How does a nanobody hold on to a helical surface where arginines and glutamates lie among aromatic rings? Covering the rings keeps them from water, but covering a charge is costly unless it finds a partner. That is the problem at this site on a DUF7674 domain-containing protein. All structures and binding outcomes here are computed predictions, not laboratory measurements.

The target: MSAWRREALKRLPECKRTIEEVDNPMALWTELLGKCEEAYTTSKEDMIRRFYEFAWWCWKSQSDDVRTAVACAFYEHLPRNPKMRRDLPRRFGRETFEELREVFCYLLSLQEAAEFDREYLEAEREFVRRTWRRAD

The starting nanobody: QVQLQESGGGLVQAGGSLRLSCAASGTTEFIRGMGWYRQAPGKEREFVATILSGGGTDYADSVKGRFTISRDNAKNTVYLQMNSLKPEDTAVYYCAVQLKFGGGTLYWGQGTQVTVSS

Modelled complex:
Amino acid sequence: MSAWRREALKRLPECKRTIEEVDNPMALWTELLGKCEEAYTTSKEDMIRRFYEFAWWCWKSQSDDVRTAVACAFYEHLPRNPKMRRDLPRRFGRETFEELREVFCYLLSLQEAAEFDREYLEAEREFVRRTWRRAD
Amino acid sequence: QVQLQESGGGLVQAGGSLRLSCAASGTTEFIRGMGWYRQAPGKEREFVATILSGGGTDYADSVKGRFTISRDNAKNTVYLQMNSLKPEDTAVYYCAVQLKFGGGTLYWGQGTQVTVSS
């Protein structure tokens, strides 16, 4: 069993059938994007977290196929889903965004990319400004 | 997937000191920050202190200058040094962790009792 399949089954047991049926990392992430969008629609916070944790594991992979799959079939599509786009600053923060910026913007026009970049940094600053527990 | 273990609570006289510890285990590579809350009987849980993975710290006004939060990065352990303790500091102290990708959600320890007698 491939390392990416083992890791997917461990982190996303709810997607077991999908994970077992796909033949390669690109097919995996093509299906998992849809599952992640469903998780947003049904407000499954823990599952959303685990999608992003698995995506990050794939992005840091030594395997070019695994890294290319998560970039092309997952990360590149996130800014075009309005609900997910608004949520990214809370999930990724500044450092991770800087590493993924070019991938997030790959499918965007120059104008769209500039707007997304500005929106992201403003929202991320607001999150940091609140301090992580000041709402008590 | 992250588990927190608090220790160091106990009974101490006013003016005394205690040091609380919180060790994180499990999938600790995603820890974005750790901190402490406390809850006195009949009151709401309140923020005490936090330390972020980049080293930034923050404190509640009621403990500034008396409490110090620190971290041992190698052990995924945070400490709360509590000096000049007052009866008002009596509470159950909870460790909390914020995970990367978790959208601000906190995961809680089981708590450790601190009792400050006059």

Numbering runs sequentially along each chain, not by an antibody scheme. Every edit is made to the working design, the best binder so far.

## Trial 1: Two CDR3 glycines

Binder Gly102 grazes target Arg49 and Arg91, while Gly104 grazes target Arg90 and Phe127. Does Gly102→Lys + Gly104→Ser bind more tightly or more loosely than the starting design?

More loosely, the prediction says, so neither edit stays. No reliable pose emerges. The loop may need glycine's small size or flexibility, but either edit could be responsible.

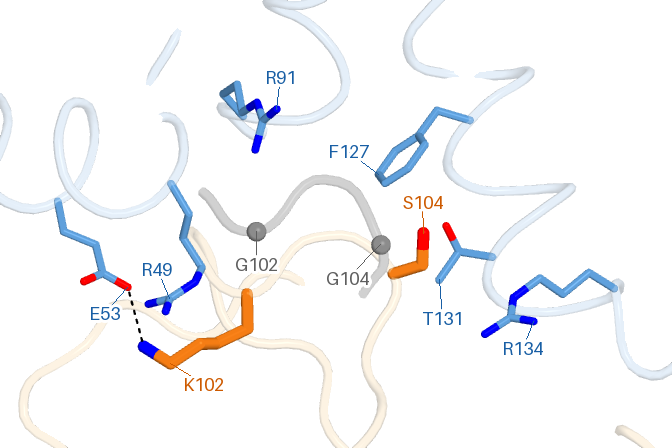
Gly102→Lys + Gly104→Ser, with old side chains gray, new ones orange, and target residues, including Arg49, Arg91 and Phe127, blue. Only one of the repeated predictions is pictured each time, with dashes for its possible hydrogen bonds; the text follows the consensus of the predictions, so the two can differ.

## Trial 2: A ring in CDR1

Binder Gly33 just reaches target Trp132. Is Gly33→Phe worth synthesizing for tighter binding?

No, it is predicted to bind worse, and glycine stays. The variant cannot be placed with confidence; perhaps there is no room for a ring beside the tryptophan.

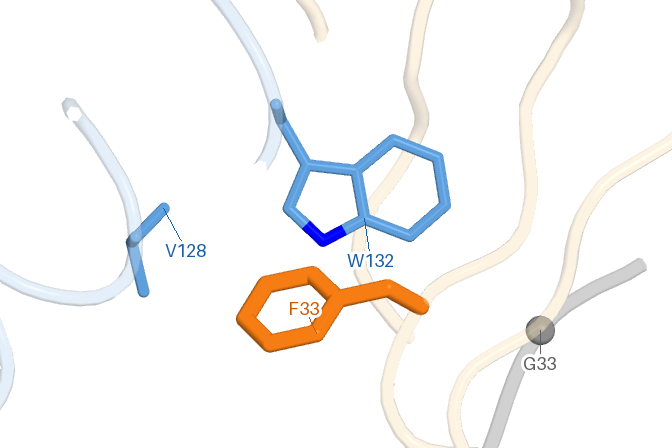
Gly33→Phe beside target Val128 and Trp132.

## Trial 3: Aromatic to branched

In CDR3, Phe101 nestles against target Tyr52, Glu53, Trp56 and Phe92, and its backbone hydrogen-bonds to target Arg91. Is it fair to say that Phe101→Ile outperforms the working design?

No, it is predicted to underperform and is dropped. Its pose is uncertain. Isoleucine is also hydrophobic, so this aromatic patch probably favors the size and flatness of a ring.

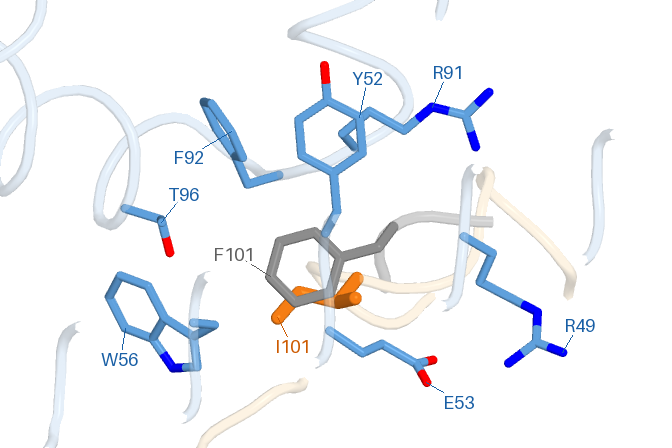
Phe101→Ile with target Tyr52, Glu53, Trp56, Arg91 and Phe92.

## Trial 4: Two aliphatic side chains

Met34 in CDR1 brushes target Trp132, and Gln98 in CDR3 rests against it. After Met34→Leu + Gln98→Ile, how well does the nanobody bind?

Better than before, by prediction, and both edits enter the working design. Leu34 remains a marginal contact, while Ile98 lies against target Thr131 and Trp132. The gain could come from that packing or from leucine's effect within the nanobody; this trial cannot separate them.

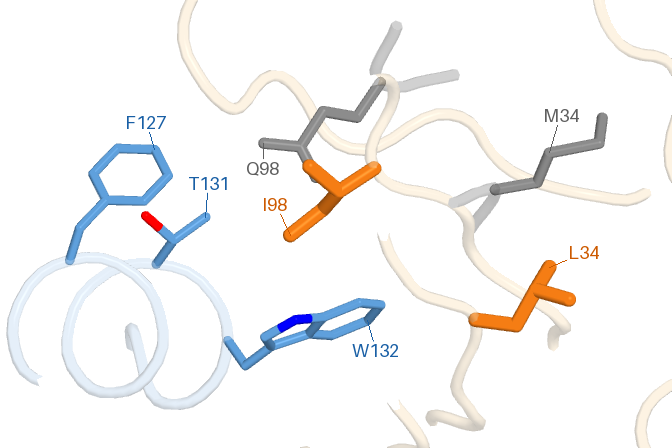
Met34→Leu + Gln98→Ile near target Phe127, Thr131 and Trp132.

## Trial 5: Serine in CDR3

Binder Gly103 now only skims target Arg90, Arg91 and Phe127. Does Gly103→Ser tighten or loosen binding?

It tightens predicted binding and is carried forward. Ser103 sits against target Glu45, and its backbone hydrogen-bonds to target Glu45 and Arg90. Binder Gly102 also gains a backbone hydrogen bond to target Arg91. Being less flexible than glycine, serine may settle the loop into a shape that suits these polar partners.

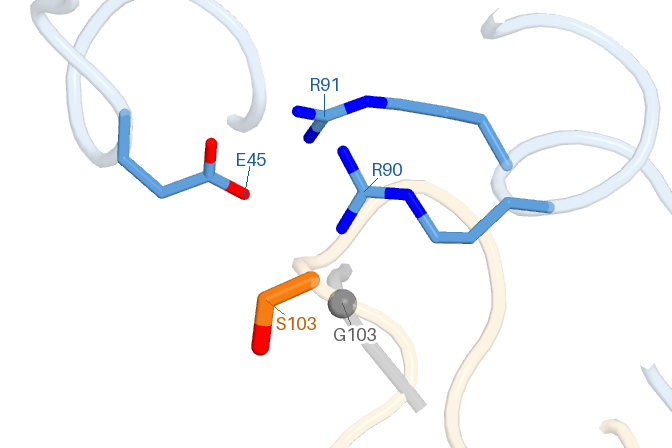
Gly103→Ser with target Glu45, Arg90 and Arg91.

## Trial 6: Leucine in CDR2

Binder Gly54 makes faint contact with target Glu95. Would Gly54→Leu be worth making for a tighter hold?

Probably not: computed binding looks unchanged, so glycine stays. Leu54 leans on target Arg94 and Glu95, and binder Lys100 gains a salt bridge to that glutamate. The added contacts bring no clear benefit, perhaps because leucine gains little by covering charged residues.

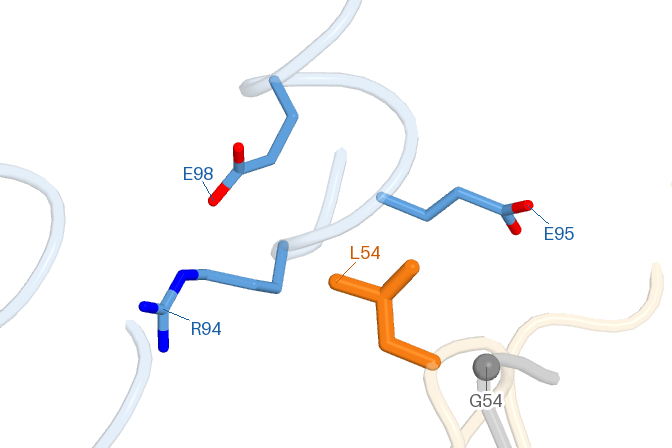
Gly54→Leu beside target Arg94, Glu95 and Glu98.

## Trial 7: Tryptophan in CDR3

Binder Gly104 lightly touches target Phe127 and Thr131. Does Gly104→Trp outperform the working design?

No, its predicted binding is far worse, and it is discarded. No dependable pose is found. The bulky ring may crowd the interface, or the loop may need a bend that glycine allows, which would also fit the earlier variant with serine here.

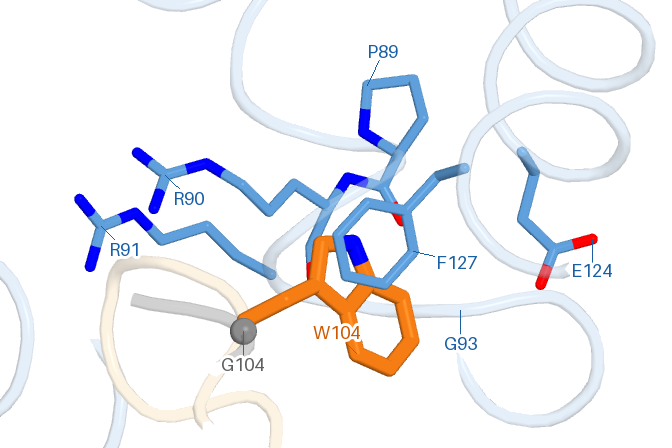
Gly104→Trp laid onto the earlier design's pose, near target Arg90, Arg91, Glu124 and Phe127.

## Trial 8: A charge at position 106

Leu106 in CDR3 lies against target Trp132. How well does the nanobody bind after Leu106→Lys?

It is expected to bind better, and lysine is kept. Lys106 still packs against the tryptophan and adds hydrogen bonds to the target backbone at Thr131 and Arg134. Its hydrocarbon stem probably does leucine's job while its amine reaches polar partners. Elsewhere, binder Arg45 and Leu52 gain packing with target Ala135 and Trp132 respectively, and binder Lys100 forms a salt bridge with target Glu95.

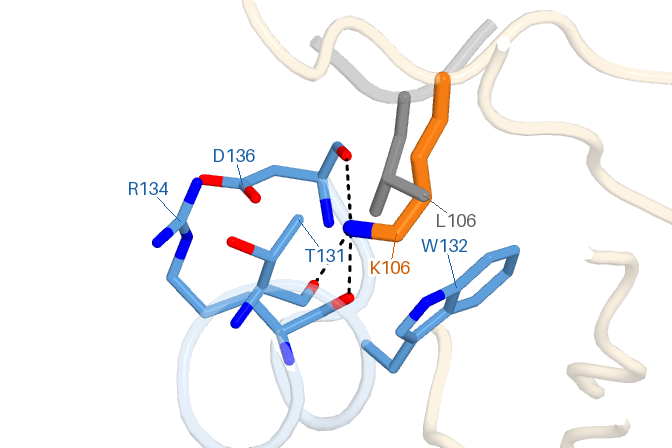
Leu106→Lys with target Thr131, Trp132, Arg134 and Asp136.

## Trial 9: Position 54 in a new setting

Binder Gly54 still grazes target Glu95. With Lys106 in the working design, does Gly54→Leu bind more tightly or more loosely?

Neither; modelled binding is about the same, and the edit is left out. Leucine again meets target Arg94 and Glu95, suggesting that this charged patch tolerates a hydrophobic neighbor without rewarding it.

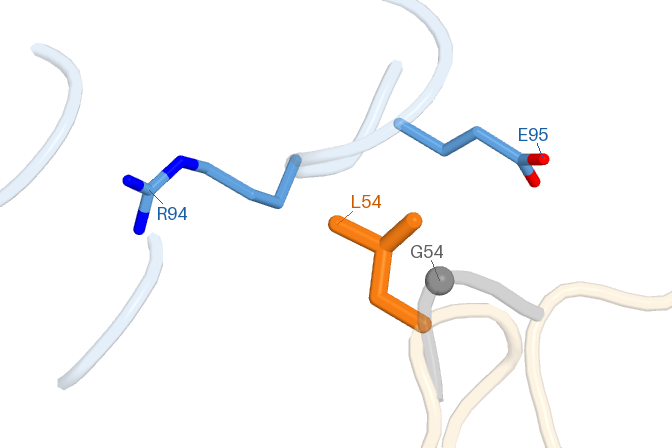
Gly54→Leu next to target Arg94 and Glu95.

## Trial 10: Glycine at position 100

Lys100 in CDR3 forms a salt bridge with target Glu95 and a hydrogen bond with target Thr96. Is Lys100→Gly worth synthesizing?

No, it is predicted to bind far worse, so lysine stays. Gly100 loses both links and merely brushes target Arg90 and Arg91. Binder Phe101 and Ser103 lose backbone hydrogen bonds to target Arg91 and Arg90 respectively. Binder Phe30 shifts from target Glu53 to Thr96, and binder Glu29 comes near the like charge of target Glu53. The lysine thus seems to help position both CDR3 and CDR1.

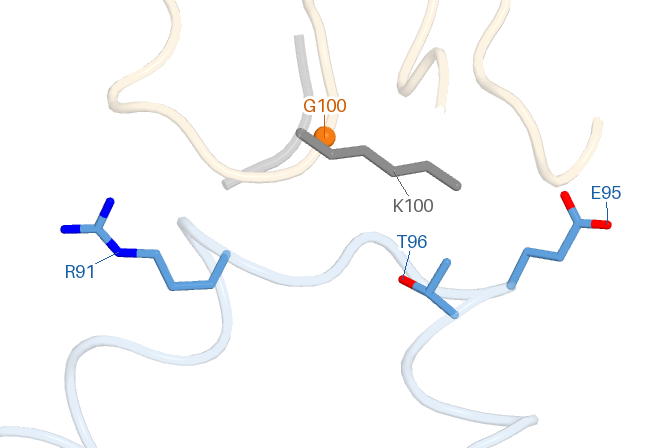
Lys100→Gly with target Arg91, Glu95 and Thr96.

## Trial 11: Isoleucine in CDR2

Binder Thr50 rests on target Trp132. Is it true that Thr50→Ile outperforms the working design?

No, predicted performance is on par, and threonine remains. Ile50 rests on the same ring. Both side chains branch close to the backbone, and that shape may matter more here than polarity.

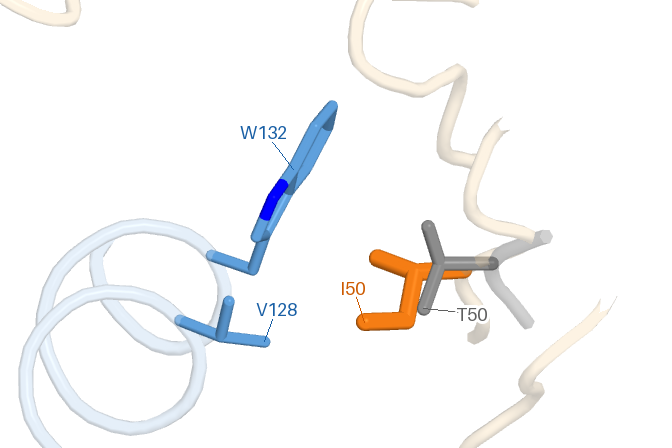
Thr50→Ile beside target Val128 and Trp132.

## Trial 12: Revisiting position 98

Binder Ile98 packs against target Thr131 and Trp132. After Ile98→Gln, which restores the starting residue, how well does the nanobody bind?

Better, according to the prediction, and glutamine is adopted. It keeps the tryptophan packing and hydrogen-bonds to both target residues, while binder Ala96 also comes against the ring. These gains apparently outweigh the loss of binder Leu52's contact with that ring and of two hydrogen bonds, from binder Ser103 to target Arg90 and from binder Lys106 to target Arg134.

This hints that Leu34 supplied the gain in trial 4, although the intervening edits may have changed what position 98 prefers.

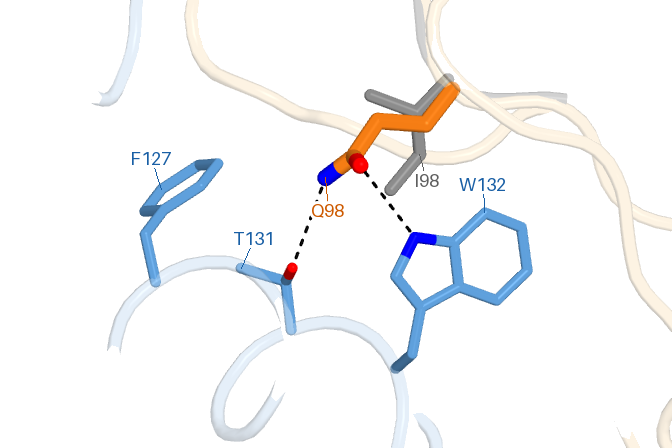
Ile98→Gln with target Phe127, Thr131 and Trp132.

## Trial 13: An acid and a hydroxyl

Binder Leu34 scarcely touches target Trp132, while binder Lys106 lies on that ring and hydrogen-bonds to the backbone of target Thr131. Is binding tighter or looser with Leu34→Glu + Lys106→Ser?

Far looser, as computed, and both edits are dropped. There is no trustworthy pose to inspect. Position 34 usually faces a nanobody's core, where a charge would be costly, and serine lacks lysine's reach. Either or both could explain the loss.

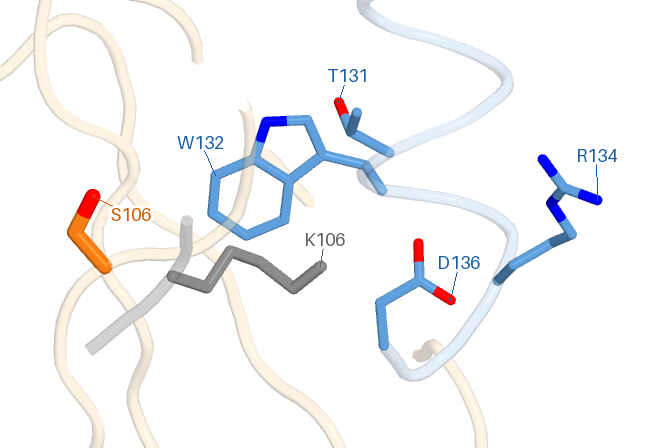
Lys106→Ser laid onto the earlier design's pose, with target Thr131, Trp132, Arg134 and Asp136.

## Trial 14: One ring for another

Phe30 in CDR1 lies against target Glu53. Is Phe30→His worth making to improve binding?

No, predicted binding is much weaker, and phenylalanine stays. His30 has no lasting contact with the target. The smaller, more polar ring may favor water over packing, and histidine is often uncharged, so a nearby glutamate guarantees no salt bridge.

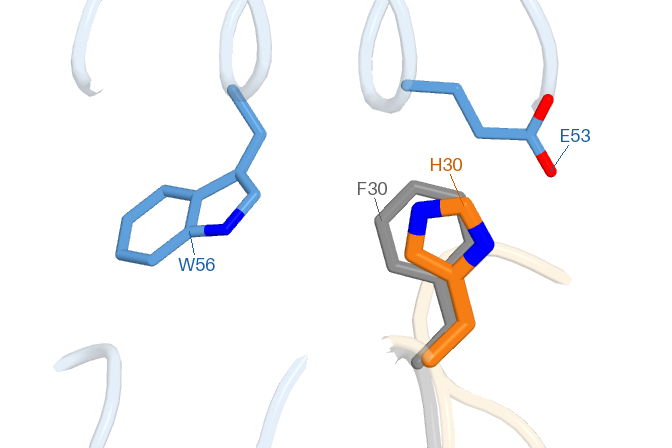
Phe30→His near target Glu53 and Trp56.

## Trial 15: Edits in CDR2 and CDR3

Binder Tyr59 and Gly102 hydrogen-bond through their backbones to target Arg133 and Arg91 respectively. Does Tyr59→Glu + Gly102→Trp outperform the working design?

No, it is predicted to fall far short, and neither edit is kept. Glu59 retains its backbone bond. Trp102 packs against target Arg49 in place of the bond to Arg91, and binder Ser103 loses its backbone bond to target Glu45. A distorted CDR3 is a plausible cause, though the loss of tyrosine may contribute.

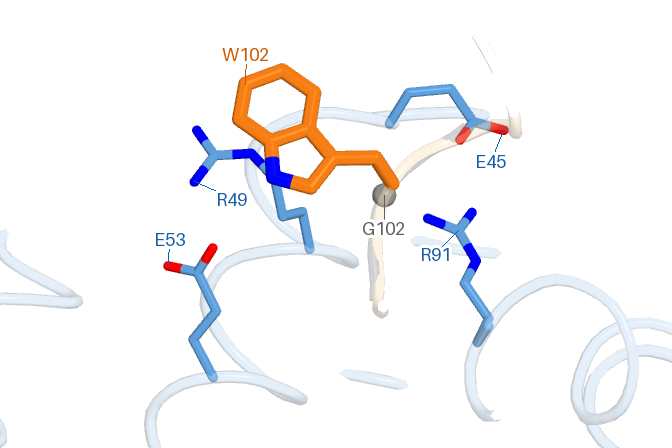
Gly102→Trp with target Glu45, Arg49, Glu53 and Arg91.

## What does this target want?

The best design is the one from trial 12. It carries Met34→Leu + Gly103→Ser + Leu106→Lys and is predicted to bind far better than the start, with a confidently modelled interface.

Its sequence: QVQLQESGGGLVQAGGSLRLSCAASGTTEFIRGLGWYRQAPGKEREFVATILSGGGTDYADSVKGRFTISRDNAKNTVYLQMNSLKPEDTAVYYCAVQLKFGSGTKYWGQGTQVTVSS

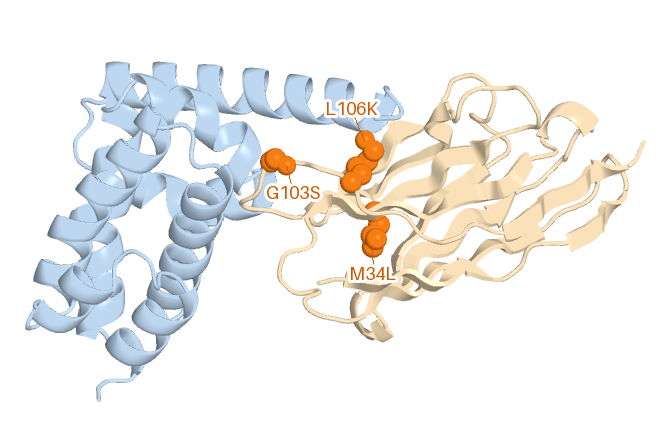
The final complex, with the target pale blue, the binder pale orange, and side chains that differ from the start as orange spheres.

The predictions favor a binder that engages two aromatic regions. Binder Phe101 sets a flat ring against target Tyr52, Trp56 and Phe92, supported by a nonpolar ring at binder position 30 against target Glu53. Target Trp132 is surrounded by binder Tyr37, Phe47, Thr50, Ala96, Gln98 and Lys106. At 98 and 106, the final design benefits from side chains that both pack and hydrogen-bond.

Around these regions, the modelled charges are paired: binder Lys100 with target Glu95, binder Arg32 with target Glu124, and binder Asp58 with target Arg133, though only the first pair is probed by an edit. The favored CDR3 stays small at positions 102 to 104, with serine between two glycines.

The predictions argue against large rings at binder positions 33 and 104, isoleucine at 101, histidine at 30, and removing the Lys100 side chain. Bulk at 102 and charge at 34 also look risky, though both appear only in paired edits. Extra hydrophobic bulk at 50 or 54 brings no predicted gain.